A tyrosine on one strand of the target, a DUF992 domain-containing protein from Hyphomicrobiales, meets both the last strand and the tail of a 74-residue minibinder. All structures here are computed, and every verdict on binding comes from prediction rather than experiment.

Target sequence: MTACPYQTPALAAGLLLLAAPADAQTRVGDAQMVSVSGRCGKLVVGKRTLTDTCTGKLLNVTYPDGRTGFYFVLADGRIVTFSGMDGDNPTPDTDVVDLDKVIMTRKDTPDKPDVLSATGTCRFGNPMQGPMTVSCEGRLSSGGAFSATFTTDGKPPT

Starting binder: MLVKKIEAESYEEAKKKTIELAEKYGYIEYMKWKKEKNTLYLATKKLLFFATMRLNPKTGLIEVEVIIIPRLNQ

Folding the sequences together gives this model.
Amino acid sequence: MTACPYQTPALAAGLLLLAAPADAQTRVGDAQMVSVSGRCGKLVVGKRTLTDTCTGKLLNVTYPDGRTGFYFVLADGRIVTFSGMDGDNPTPDTDVVDLDKVIMTRKDTPDKPDVLSATGTCRFGNPMQGPMTVSCEGRLSSGGAFSATFTTDGKPPT
Amino acid sequence: MLVKKIEAESYEEAKKKTIELAEKYGYIEYMKWKKEKNTLYLATKKLLFFATMRLNPKTGLIEVEVIIIPRLNQ
């Protein structure tokens, strides 16, 4: 095509690669952070049922090596974190994190959390495509089960 | 407390108070202000901080909500 001196808008759009909007994710050092709003449907870790204290805020952090965490924020400011490695996607609409830790922050010492060895998964959809649910489940090495759900309200992540 | 509330008379004061809070936990290795979200992001060796700031129209003060979370890749 002789007369297209323009580099084509399609190539510019392709360079964005349909990545999530820049303001939907924030890089802090090597961490990529996303915050979503919604409703915590369940949060149970071993014998502790924390569902009633779980709030409408969830954080997701990913690292270059595939480390990924889902942070359930509690009303008293504590945080329960499901941490693992980014796994294979079983379908185009579902992502998986293979969990190896549940991290329980203490009320007054955020730099000294309880790190619990675990096996399990988190499954989640695309938060940019309306409401979706993050579901985490598995077992603690100490012998308890854990289970958590958070359903986004469909607002764009921040 | 992993969620901290801070009040300030300006965004500059809010950022300063947030930095002082983070410095209680160690040297700040990374800092980023995102103007479009009114959010300050900080990292120490063990922690990530994100401080969302908003003007309260009833008081005229800047309210800061600081969420403190553990870093996972250490």

That tyrosine is target Y71. Each trial alters the template, meaning the best design so far. Residues belong to the binder unless marked as the target's.

## Trial 1

Q: What does M1→E do at the binder's N-terminus?

A: Predicted binding is about the same, and the template stays. Methionine only grazes target D76, K107 and D108, and glutamate remains on the fringe, near the two aspartates.

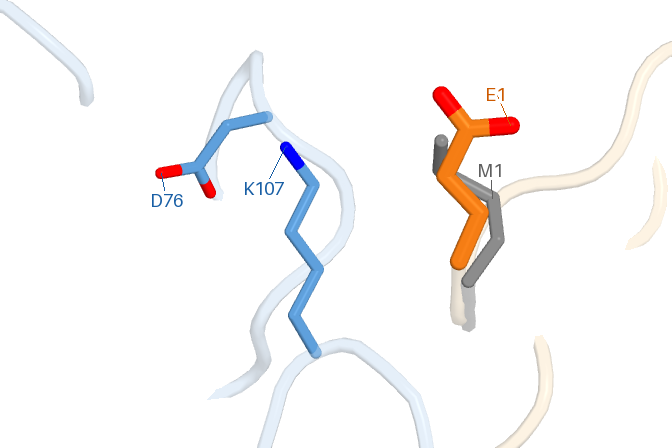
M1→E beside target D76 and K107, with the old side chain gray, the new one orange and target residues blue. Here and below, any dashes link polar atoms that lie close in one sampled model; the description keeps to bonds found in a majority of the models.

## Trial 2

Q: How does Y41→F fare in the third strand?

A: It is predicted to bind more weakly and is dropped. The ring still meets target T26 and V28, but without a hydroxyl it cannot hydrogen-bond to the threonine. Elsewhere, K37 leaves target T158 and F50 leaves target L59, so the cause is uncertain.

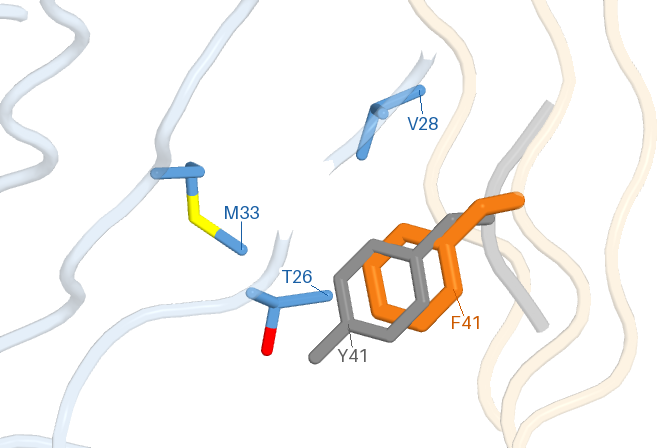
Y41→F with target T26, V28 and M33.

## Trial 3

Q: What follows from L2→E + R71→K, in the first strand and tail?

A: Weaker binding is predicted, so neither swap is kept. Leucine lies against target G77, R78, I79, T105 and P110, whereas glutamate meets target K107, D108 and P110. Repulsion from that aspartate is a plausible cause, though the swap is not tested alone. Position 71 makes only glancing contact either way.

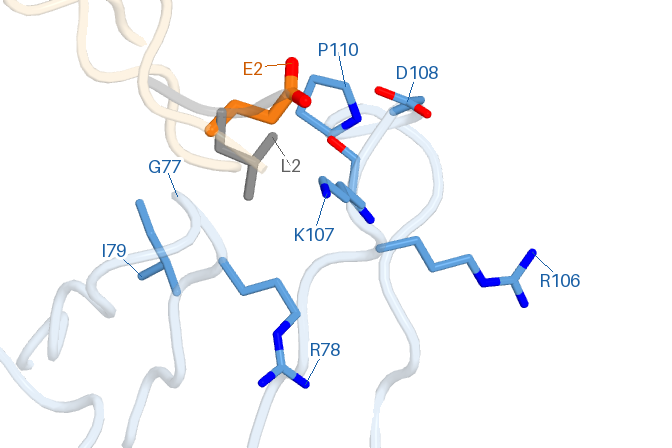
L2→E among target G77, I79, K107, D108 and P110.

## Trial 4

Q: What happens with F50→R in the fourth strand?

A: The design is predicted to bind more tightly and becomes the template. Phenylalanine touches target M33 and L59; arginine keeps the methionine contact and hydrogen-bonds to target T158. L48 also reaches target M33, while I67 and I69 lose target K57 and L59 respectively. A polar side chain may suit this partly polar patch better.

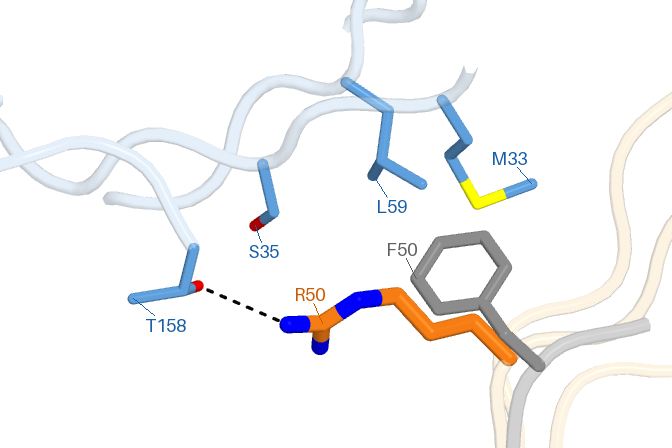
F50→R with target M33, S35, L59 and T158.

## Trial 5

Q: How does K34→Q play out in the second strand?

A: Modelled binding hardly moves, and lysine stays. Both side chains rest against target T26, and glutamine adds a hydrogen bond to it without evident benefit.

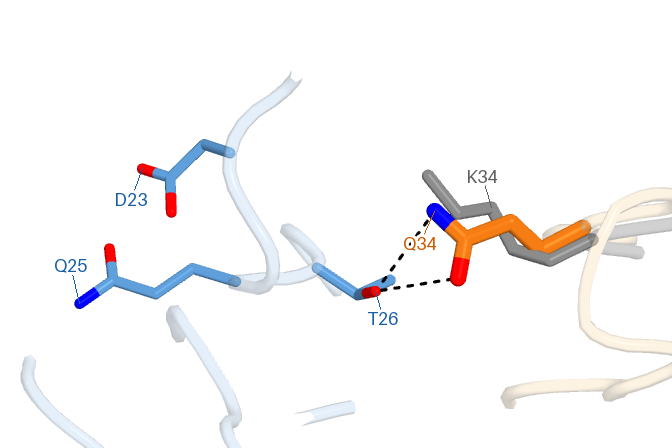
K34→Q near target D23, Q25 and T26.

## Trial 6

Q: What does L2→G do in the first strand?

A: Tighter binding is predicted, and glycine enters the template. Leucine's packing against target G77 and P110 disappears, but the backbone hydrogen bond to target G77 survives. V3 gains its own backbone bond to that glycine, and N73 bonds to target D30. Removing the side chain may let the two backbones pair more comfortably.

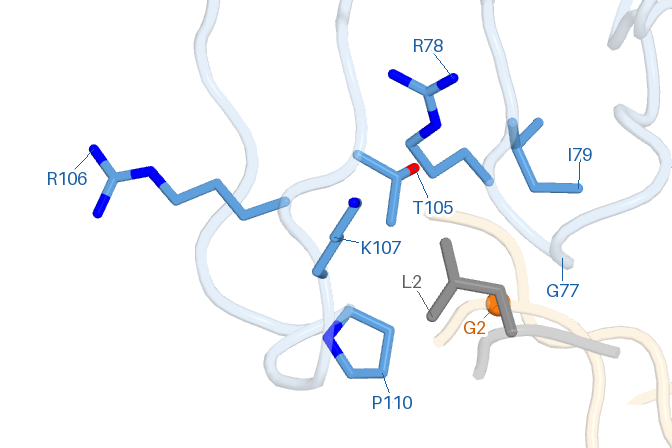
L2→G among target G77, R78, I79, T105 and P110.

## Trial 7

Q: What comes of L48→F in the fourth strand?

A: Expected binding is similar, so leucine remains. Both residues cover target V28 and M33, with the ring trading target V61 for A31, while N73 loses its bond to target D30. This nonpolar patch seems to accept either hydrophobic shape.

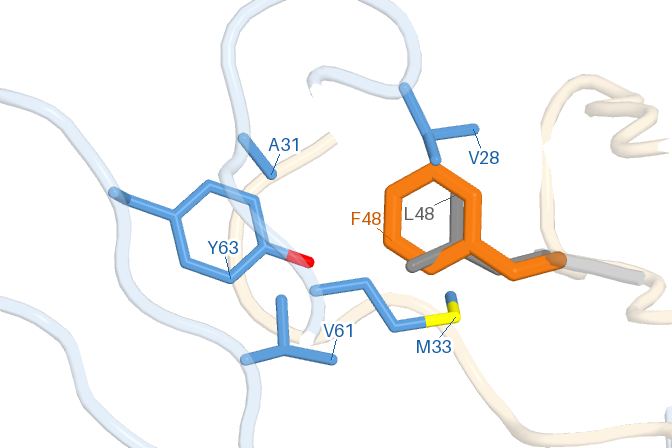
L48→F with target V28, A31, M33 and V61.

## Trial 8

Q: How does A43→L fare in the third strand?

A: It is predicted to bind about as well and is not adopted. Leucine settles against target V28, which alanine only skims. Losses elsewhere, including the salt bridge from R71 to target D30, may offset that gain.

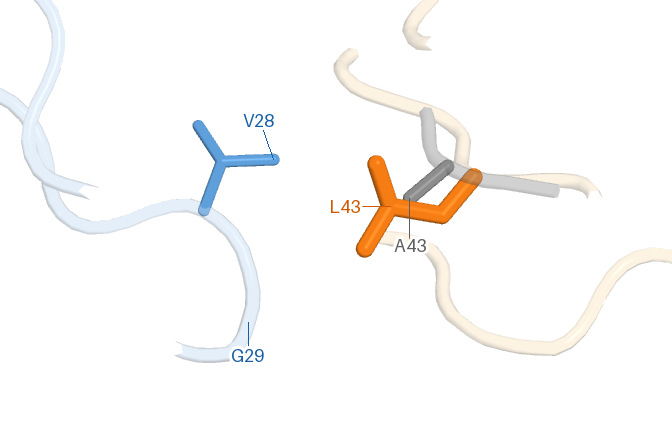
A43→L beside target V28 and G29.

## Trial 9

Q: What about Y41→V + R71→K, in the third strand and tail?

A: Predicted binding holds level, and the template is unchanged. Valine still touches target T26 and V28, but gives up target M33 and the hydrogen bond to the threonine. Lysine loses arginine's salt bridge to target D30. Neither polar link appears essential, so the missing hydroxyl alone is unlikely to explain Y41→F.

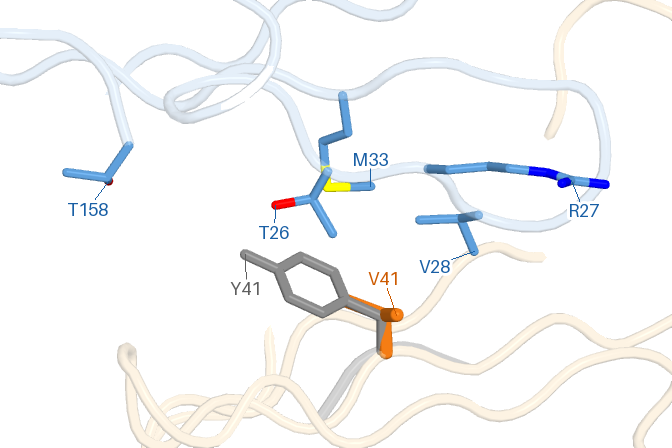
Y41→V with target T26, V28 and M33.

## Trial 10

Q: Where does R50→N lead in the fourth strand?

A: Computed binding is much the same, and arginine stays. Asparagine keeps contact with target M33 but lacks the bond to target T158. The earlier gain may therefore owe more to replacing phenylalanine with something polar than to that bond or a positive charge.

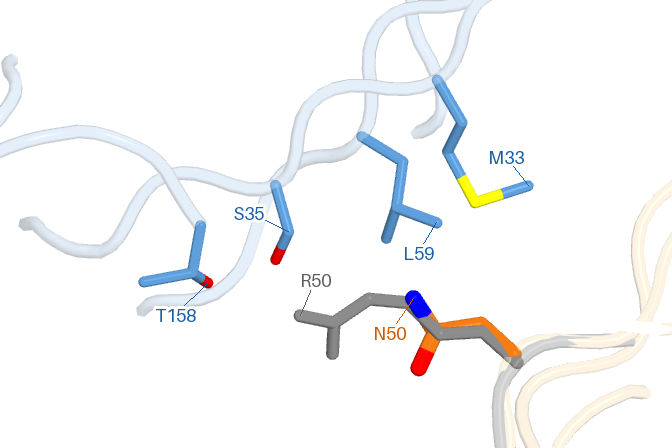
R50→N near target M33, S35, L59 and T158.

## Trial 11

Q: What does K46→M do in the loop before the fourth strand?

A: It makes little difference to predicted binding and is left out. Lysine only brushes target D111 and methionine finds no lasting partner, which suggests a peripheral position.

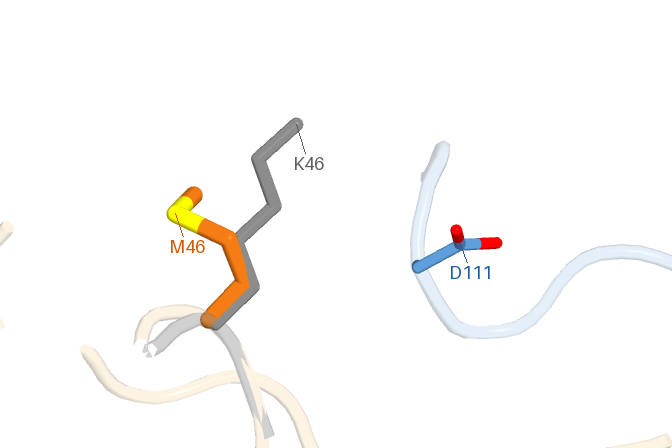
K46→M beside target D111.

## Trial 12

Q: How does K32→F + P70→T fare, in the second and fifth strands?

A: The pair is predicted to bind far more weakly and is discarded. In the template, K32 grazes target R27, while P70 rests on target Y71 and hydrogen-bonds to it through the backbone. The variant cannot be placed reliably, so its contacts are unknown. Losing proline's rigidity is a reasonable suspect, but neither swap is isolated.

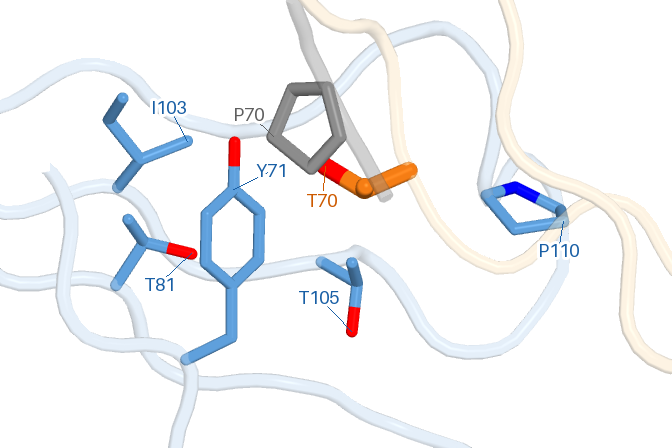
P70→T with target Y71, T81, I103, T105 and P110.

## Trial 13

Q: What follows from I68→W in the fifth strand?

A: Much weaker binding is predicted, and isoleucine stays. Both residues contact target P110, and P70 even gains target T105, so the contacts do not explain the drop. Tryptophan's bulk might disturb a strand that suits the β-branched isoleucine.

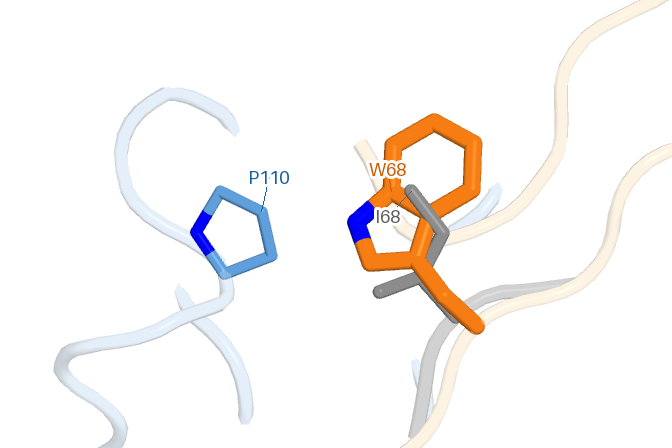
I68→W beside target P110.

## Trial 14

Q: What happens with Y25→M + R50→F, in the helix and fourth strand?

A: This variant is expected to bind more weakly and is set aside. Methionine keeps tyrosine's contact with target P110 but loses target D111. Phenylalanine exchanges target M33 and T158 for target S35 and L59. The result fits a polar preference at position 50, although either swap could be responsible.

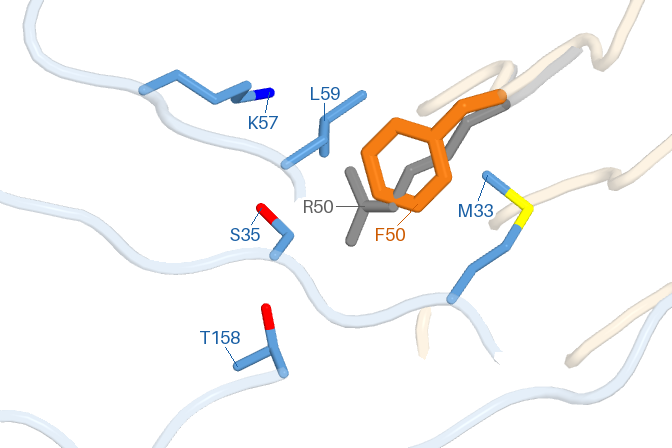
R50→F among target M33, S35, K57, L59 and T158.

## Trial 15

Q: What comes of M1→G + K32→S, at the N-terminus and in the second strand?

A: Together they are predicted to bind more tightly, and both join the template. Methionine only skirts the target around D76 and D108, whereas glycine's backbone hydrogen-bonds to target T105. Serine drops lysine's faint contact with target R27, and R50 gains target S35. A smaller terminus may fit more closely, but the credit cannot be divided.

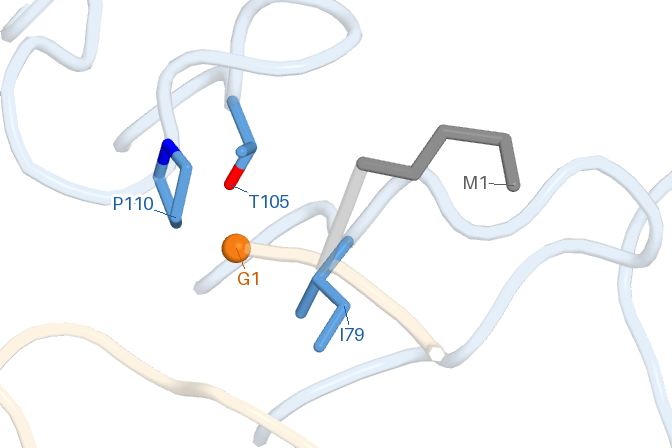
M1→G near target I79, T105 and P110, with the old binder laid onto the new pose.

## Trial 16

Q: How does Y30→L play out in the second strand?

A: The design is predicted to bind more weakly, so tyrosine remains. It lies along target R27, V28 and G29 and hydrogen-bonds to the arginine's backbone, while leucine reaches only the glycine. The lost ring and hydroxyl probably outweigh new bonds from K37 and Y41 to target D23 and T26 respectively.

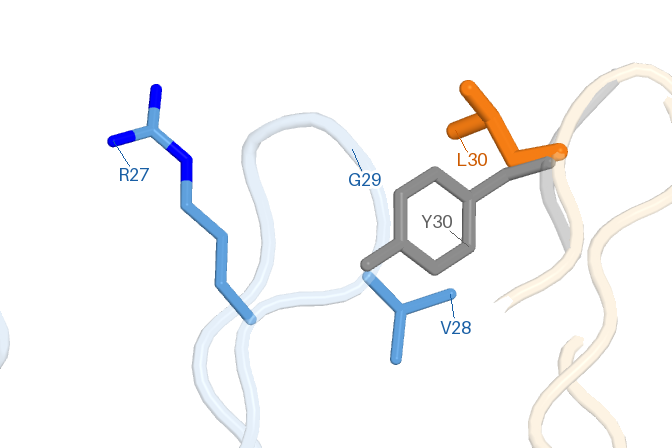
Y30→L with target R27, V28 and G29.

## What the target wants

The best design carries M1→G + L2→G + K32→S + F50→R and is predicted to bind far more tightly than the start, with a confidently modelled interface.

Final binder: GGVKKIEAESYEEAKKKTIELAEKYGYIEYMSWKKEKNTLYLATKKLLFRATMRLNPKTGLIEVEVIIIPRLNQ

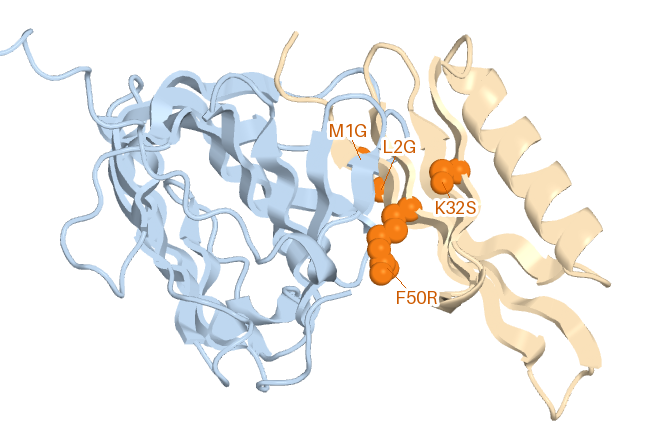
The final complex, with the target pale blue, the binder pale orange and side chains that differ from the start as orange spheres.

The predictions favor keeping the nonpolar run from I67 to P70, with isoleucine at 68 against target P110, and I69, P70 and nearby L72 around target Y71. They also favor tyrosine at 30 along target R27 to G29, a polar residue at 50 beside target M33, and a glycine-rich N-terminus whose backbone can bond to target G77 and T105. Position 48 accepts leucine or phenylalanine, and tyrosine is the safest choice at 25 and 41.

The predictions argue against tryptophan at 68, leucine at 30 and phenylalanine at 41 or 50. Paired swaps also cast doubt on an acid at position 2 near target D108, and weigh heavily against K32→F + P70→T. Extra contacts at 34 or 43 bring no predicted gain.